The binder covered a mostly helical surface of a post-transcriptional regulator from Bacilli, where a hydrophobic patch lay among charged and polar side chains. The binder was an antibody Fv, numbered here sequentially along each chain rather than by an antibody scheme. Every structure and outcome below reflects how a predictive model saw the interface, and none was measured at the bench.

Target sequence: MVEERPIDEWRNKVEPVLLSKKREFEMFGYRGISCDDIWKCLKEKVWKHKRHFRLHEVVQDIFHLKIHTYMDYLSVNSLNKASKTKDDLMASIQAVMHQEKELKE

Starting design: VH: QVQLVQSGAEVKKPGASVKVSCRASGYTLRNDLISWVRQAPGQGLEWMGWIFAGGDITDYSQKLQGRVTMTTDTSTNTVYMELRTLQSDDTAVYYCARTPGSSLDSDEYYGLPVWGQGTTVTVSS VL: DVVMTQSPLSLPVTLGQPASISCRSSQSLLASNGNTYLNWFQQGPGQSPRRLIYKVSNRASGVPDRFSGSGSGTDFTLKISRVEAEDVGVYYCMQQSHQPATFGGGTKVEIK

Here is the predicted structure of the unmutated complex.
Amino acid sequence: MVEERPIDEWRNKVEPVLLSKKREFEMFGYRGISCDDIWKCLKEKVWKHKRHFRLHEVVQDIFHLKIHTYMDYLSVNSLNKASKTKDDLMASIQAVMHQEKELKE
Amino acid sequence: QVQLVQSGAEVKKPGASVKVSCRASGYTLRNDLISWVRQAPGQGLEWMGWIFAGGDITDYSQKLQGRVTMTTDTSTNTVYMELRTLQSDDTAVYYCARTPGSSLDSDEYYGLPVWGQGTTVTVSS
Amino acid sequence: DVVMTQSPLSLPVTLGQPASISCRSSQSLLASNGNTYLNWFQQGPGQSPRRLIYKVSNRASGVPDRFSGSGSGTDFTLKISRVEAEDVGVYYCMQQSHQPATFGGGTKVEIK
């Protein structure tokens, strides 16, 4: 079905996709991210120039959200307080990404 | 190695239904988008729809809406595609194809990187 | 639905020579997020399709560098710089910028 809705009307339907992205970020060592945090990031970094979306667009954009985009969002919208925890998470993410790339190759 | 293994060939009469399975190996199916694509004899590829395995979220082609149902059985790591009210022009090879949900390599997120071997469905009277 | 038109339908080529396949869409494939979801596949005889190119110009892992993709908007091209025997088969473009995803009609590449 080709159906466009305002972005927030998709929120409940795509909860399982957001949970999957949350688990992906947790696998990279990042803790304390909620599905709502991810949703806010998408609305501010990905969907800021459009108001109505189809389901496939929403799912595709959640799938394509990278941890680096989320971290950039945190830097802009968080208190700009450099966090030891944030720096530690970035180091952990880079290490996991390196290991998994080696396993694929 | 990630693989998709599909169920075997089917011969059906018009009006019947077919249910094709697509079993994932080498990983757990929870975070994947599985697309179904069919190819009629001597014809090109036709997208049928997709299912997000982690929550039974589906999007079907409008042409097939009402006749197709996709489901997941996470206990067997399998996605099913059921096509009802078969007609002769549903004769085709049916493929499942995977887009993984994990983002370790951007190459993995785009297009349909992994395909099953195909399942031939023949509808004849 | 977005119509994807490929040309030529059949492309006989001599080994070692270049080949070029065109794909045109009935609508722009530039998505609102700035990505263009145009992909290329090769299907050898009796085989499942294999992804060659994603997002217009990115080669999939394991695809030889003789394959390249280009284009924007509604016009896209797949090029093989030097055709080898293993390159025979049918090539399809596919868009995922619009629902439903749609494929081109295919281009059959043959040696000779």

Binder residues carry the prefix VH or VL, and all others belong to the target. At the start, VH Leu33, Trp50, Phe52 and Ile57 lay across a patch that included Pro16, Val17, Leu55, Val59 and Phe63. VH Leu104 reached Phe28, while VL Asn33, Tyr37 and Gln99 hydrogen-bonded to Asp61, His64 and the His56 region, respectively.

Round 1 made VH P100M in CDR-H3, where the proline had only grazed Phe63. Against the starting design, the prediction came back worse. The variant could not be placed on the target with confidence, so there were no new contacts to read. Proline restricts the backbone, and it may have helped shape the loop in a way that flexible methionine could not.

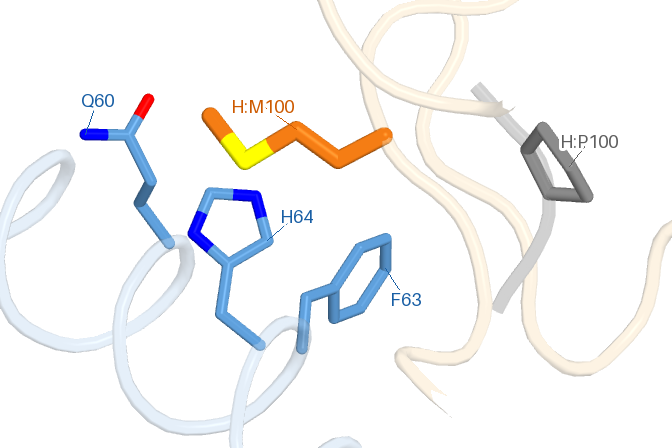
Overlay of VH P100M near target Gln60, Phe63 and His64, with the old side chain in gray, the new one in orange and target residues in blue. These views use one predicted model apiece and draw its polar contacts as dashes; only those that persist from model to model count as bonds in the text.

Round 2 moved one position along, with VH G101E. The glycine had been in light contact with Lys21, Glu24 and Phe63. This mutation was predicted to be detrimental to binding, and no reliable pose emerged. A glutamate might have paired with Lys21, but it also brought bulk into a probably confined space and a negative charge near Glu24.

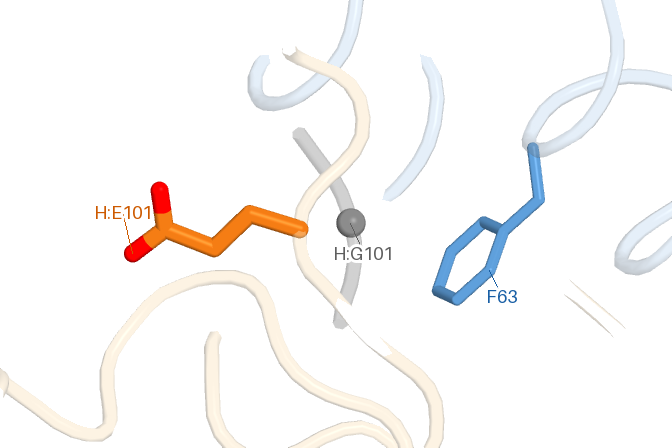
Overlay of VH G101E beside target Phe63.

Round 3 tested VH G55I in CDR-H2, at a glycine that just brushed Pro16. Carrying isoleucine, the binder was expected to attach far less firmly, and its position on the target became uncertain. Glycine allows backbone angles that a β-branched residue strongly resists, so the loop may have been strained, or the side chain may simply have lacked room.

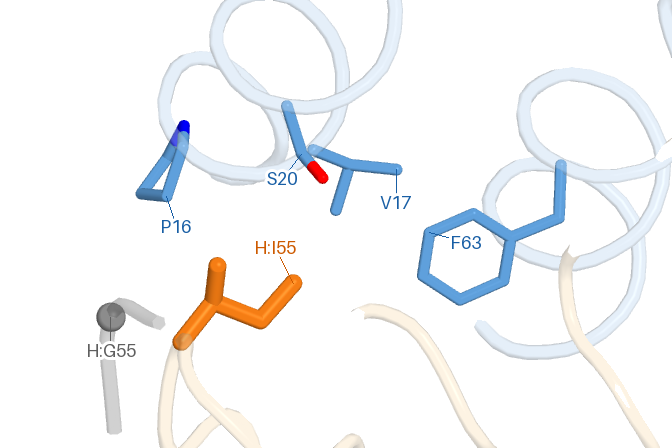
VH G55I with target Pro16, Val17, Ser20 and Phe63.

Round 4 stayed in CDR-H2 with VH F52L. The phenylalanine ring had rested against Pro16, Val17 and Phe63. Per the model, the mutation probably lowered affinity by a wide margin. No dependable complex was obtained. Leucine kept the hydrophobic character, which suggested that the size and flat face of the ring were what let it span these residues.

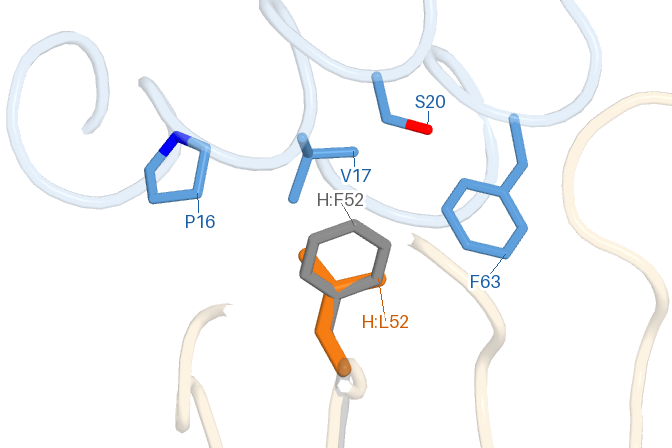
Overlay of VH F52L among target Pro16, Val17, Ser20 and Phe63.

Round 5 returned to the glycine at the edge of Pro16 with VH G55R. The variant was predicted to be a much weaker binder than the best design so far, still the starting one. It too lacked a trustworthy pose. Since a flexible, charged side chain fared as poorly as a branched, hydrophobic one, the position probably needed glycine's small size or backbone freedom.

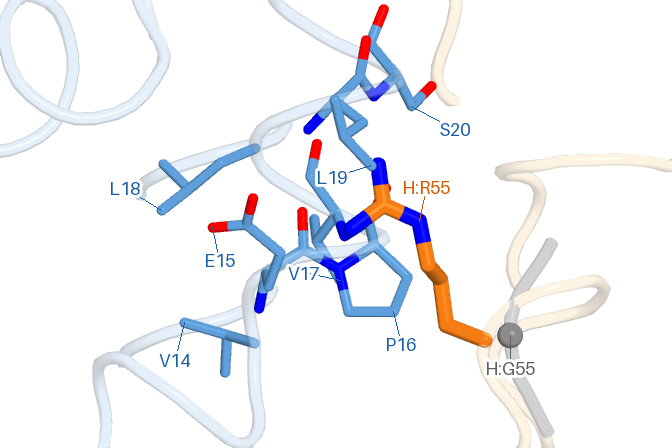
Overlay of VH G55R along the target stretch from Val14 to Ser20.

Round 6 made VH L33I in CDR-H1, where the leucine had packed against Phe63. The computed result was about equivalent, and the starting design was retained. Isoleucine touched Phe63 as leucine had, although elsewhere the backbone hydrogen bond between VL Gln99 and His56 disappeared. The site seemed to accept either isomer of a medium-sized aliphatic side chain.

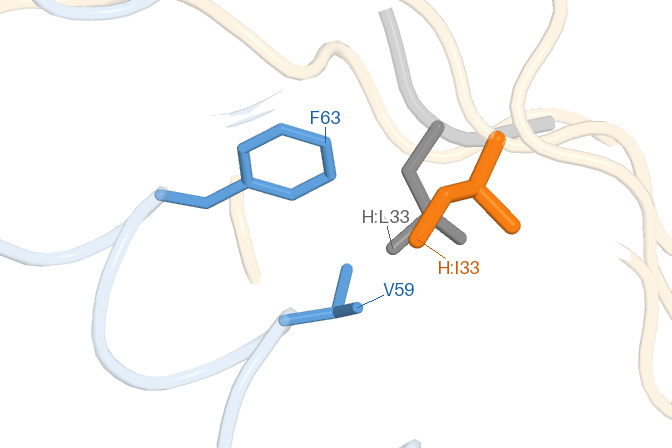
VH L33I next to target Val59 and Phe63.

Round 7 introduced VL S97Q in CDR-L3, at a serine that had made only glancing contact with His56. The mutation was predicted to be beneficial for binding and became part of the best design so far. The glutamine lightly touched His56, Glu57 and Gln60. In addition, VL Gln96 gained a backbone hydrogen bond with Gln60, and VH Gln62, in the framework, settled against Met1. A longer neutral side chain plausibly suited this polar edge, but its own contacts were so light that the gain may have come from a small shift in how the Fv sat.

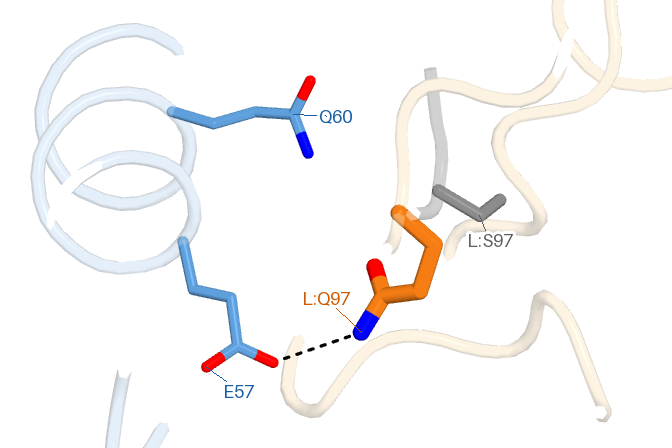
VL S97Q beside target Glu57 and Gln60.

Round 8 added VH I57L to that design. The CDR-H2 isoleucine had been lying against Pro16 and Leu55. With leucine there, the binder was expected to hold the target less firmly, and the mutation was dropped. Leucine kept Leu55 but exchanged Pro16 for Lys13. Hydrogen bonds were also lost between VH Tyr110 and Lys66 and between the VL Gln96 backbone and Gln60. Branch position seemed to matter here, perhaps because isoleucine fitted against the proline ring and helped seat the rest of the interface.

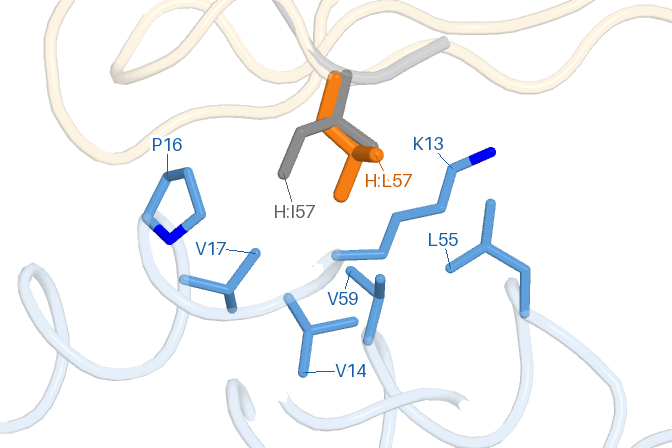
VH I57L with target Lys13, Pro16, Val17, Leu55 and Val59.

Round 9 tried VH Y109G in CDR-H3, where the tyrosine had hardly touched His64. According to the model, this probably boosted affinity, and it joined VL S97Q in the best design so far. The glycine formed a backbone hydrogen bond with His64. The large ring had contributed little contact, and removing it may have given the main chain the room or flexibility to approach the histidine.

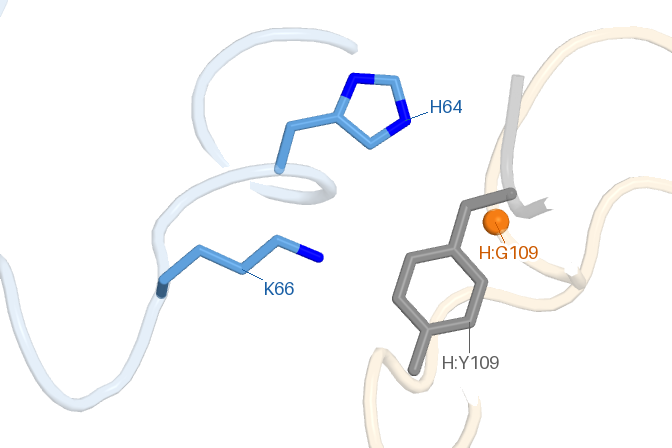
VH Y109G near target His64 and Lys66.

Round 10 made VH L104P, at a CDR-H3 leucine that had leaned on Phe28. In predicted binding, the variant was about level with the best design so far, which stayed unchanged. Proline kept the Phe28 contact and added Met27, while neighbouring VH Ser103 lost its hydrogen bond to Glu24. The extra nonpolar contact and the lost polar one may have roughly cancelled.

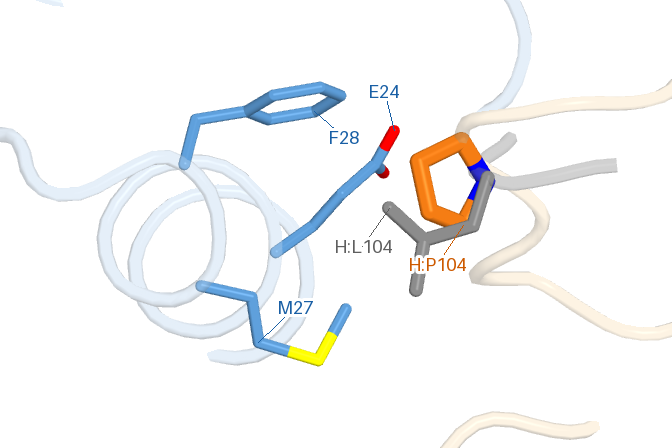
VH L104P with target Glu24, Met27 and Phe28.

Round 11 examined VH F52M, replacing the ring that still covered Pro16, Val17 and Phe63. The computed outcome was far worse than for the best design so far, and the model settled on no convincing pose. Methionine approaches phenylalanine in volume and can adapt to many pockets, so the result again pointed to a need for a broad, rigid surface.

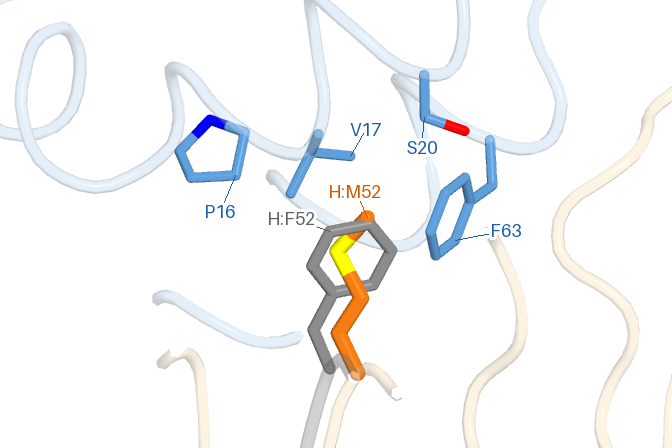
VH F52M among target Pro16, Val17, Ser20 and Phe63.

Round 12 put VH G101M at the glycine that skimmed Lys21, Glu24 and Phe63. The mutation was predicted to be severely detrimental to binding, and the placement of the Fv was again unreliable. Methionine carries no charge, so repulsion from Glu24 could not account for both this result and that of glutamate. The simpler inference was that long side chains did not fit.

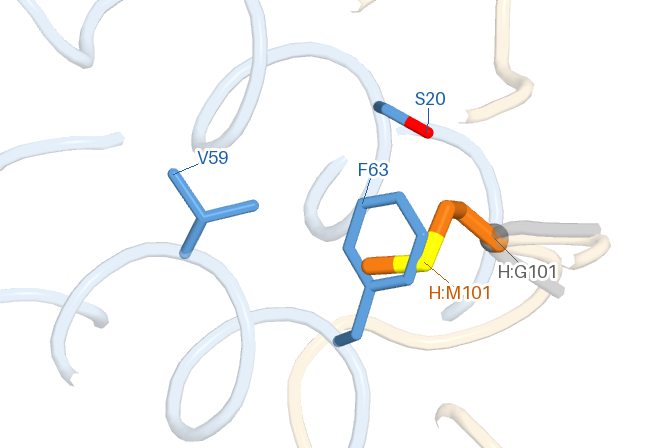
Overlay of VH G101M near target Ser20, Val59 and Phe63.

Round 13 made VH N31W in CDR-H1. The asparagine had both packed against Ser20 and hydrogen-bonded to it. Carrying tryptophan, the binder was predicted to attach less firmly, and the mutation was set aside. The indole lay against Ser20 and Arg23 but did not keep the hydrogen bond, and VH Ser103 lost its backbone and side-chain hydrogen bonds to Glu24. The added bulk probably disturbed a polar rim that a small amide matched better.

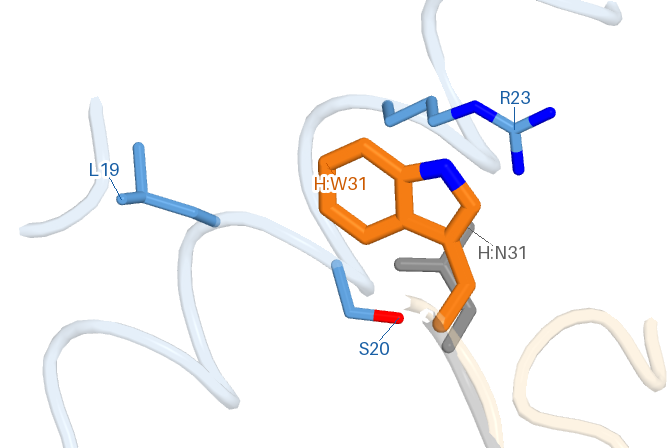
VH N31W beside target Leu19, Ser20 and Arg23.

Round 14 tested VH G101S, again at the glycine lying loosely by Lys21, Glu24 and Phe63. In the model, the mutation probably raised affinity, and it was carried into the best design so far. The serine hydrogen-bonded to Lys21, Glu24 and the backbone of Phe63, and also packed against that phenylalanine. Next door, VH Ser102 gained a backbone hydrogen bond with Lys21 and a main-chain pairing with Phe63, and VH Ser103 bonded to Lys21. Serine was apparently short enough to enter where glutamate and methionine could not, and its hydroxyl could both donate and accept hydrogen bonds among these polar groups.

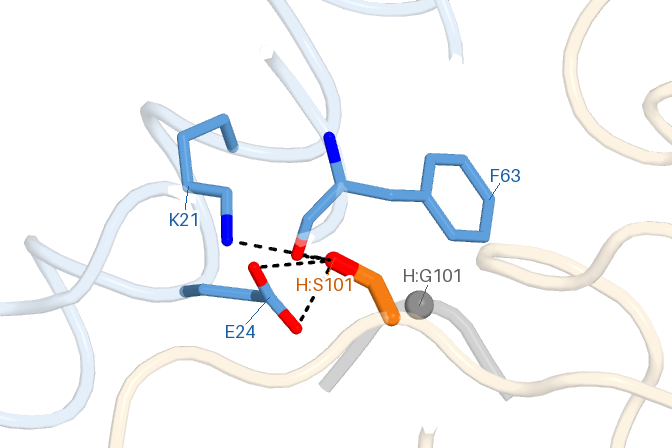
Overlay of VH G101S with target Lys21, Glu24 and Phe63.

Round 15 made VH F52P, where the phenylalanine now contacted Ser20 as well as Pro16, Val17 and Phe63. The variant was predicted to bind far more weakly than the best design so far and was not kept. Its pose could not be established with confidence. Like leucine and methionine, proline lacked the aromatic face that probably filled this site, and it may also have distorted the CDR-H2 backbone.

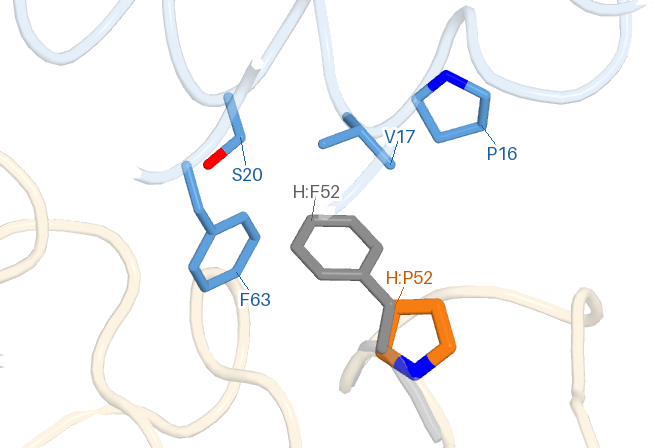
Overlay of VH F52P among target Pro16, Val17, Ser20 and Phe63.

The best design overall came from round 14 and combined VH G101S/Y109G with VL S97Q. It was predicted to be far better than the start, although the model was only moderately confident of its interface.

Final design: VH: QVQLVQSGAEVKKPGASVKVSCRASGYTLRNDLISWVRQAPGQGLEWMGWIFAGGDITDYSQKLQGRVTMTTDTSTNTVYMELRTLQSDDTAVYYCARTPSSSLDSDEGYGLPVWGQGTTVTVSS VL: DVVMTQSPLSLPVTLGQPASISCRSSQSLLASNGNTYLNWFQQGPGQSPRRLIYKVSNRASGVPDRFSGSGSGTDFTLKISRVEAEDVGVYYCMQQQHQPATFGGGTKVEIK

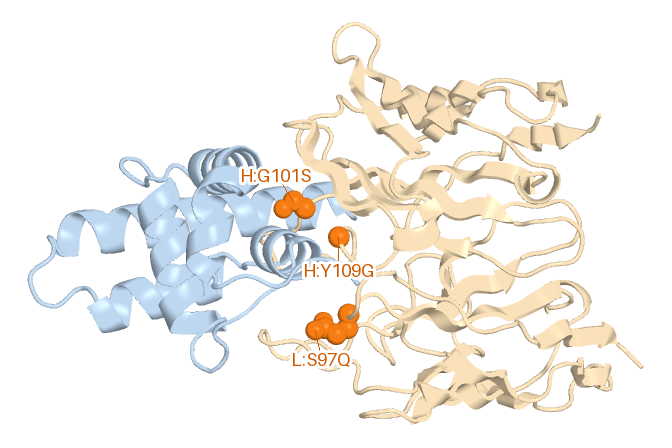
The whole final complex, with the target in pale blue, the binder in pale orange and the side chains that differ from the start as orange spheres.

The predictions favored a binder that covered the target's hydrophobic patch with closely fitted side chains. That meant phenylalanine at VH 52 over Pro16, Val17 and Phe63, isoleucine at VH 57 against Pro16 and Leu55, and leucine or isoleucine at VH 33 on Phe63. VH Trp50 also covered Leu55, His56 and Val59, though it was never varied. At VH 104, leucine and proline served about equally against Phe28.

Around that patch, the predictions favored small or neutral polar residues able to make hydrogen bonds. Serine at VH 101, together with VH Ser102 and Ser103, engaged Lys21, Glu24 and the Phe63 backbone. Glycine at VH 109 offered its main chain to His64, asparagine at VH 31 paired with Ser20, and glutamine at VL 97 suited the edge near His56. The changes to avoid, on this computed evidence, were nonaromatic replacements for VH Phe52, long side chains at VH 101, bulk at VH Gly55 or Asn31, leucine at VH 57, and methionine in place of VH Pro100.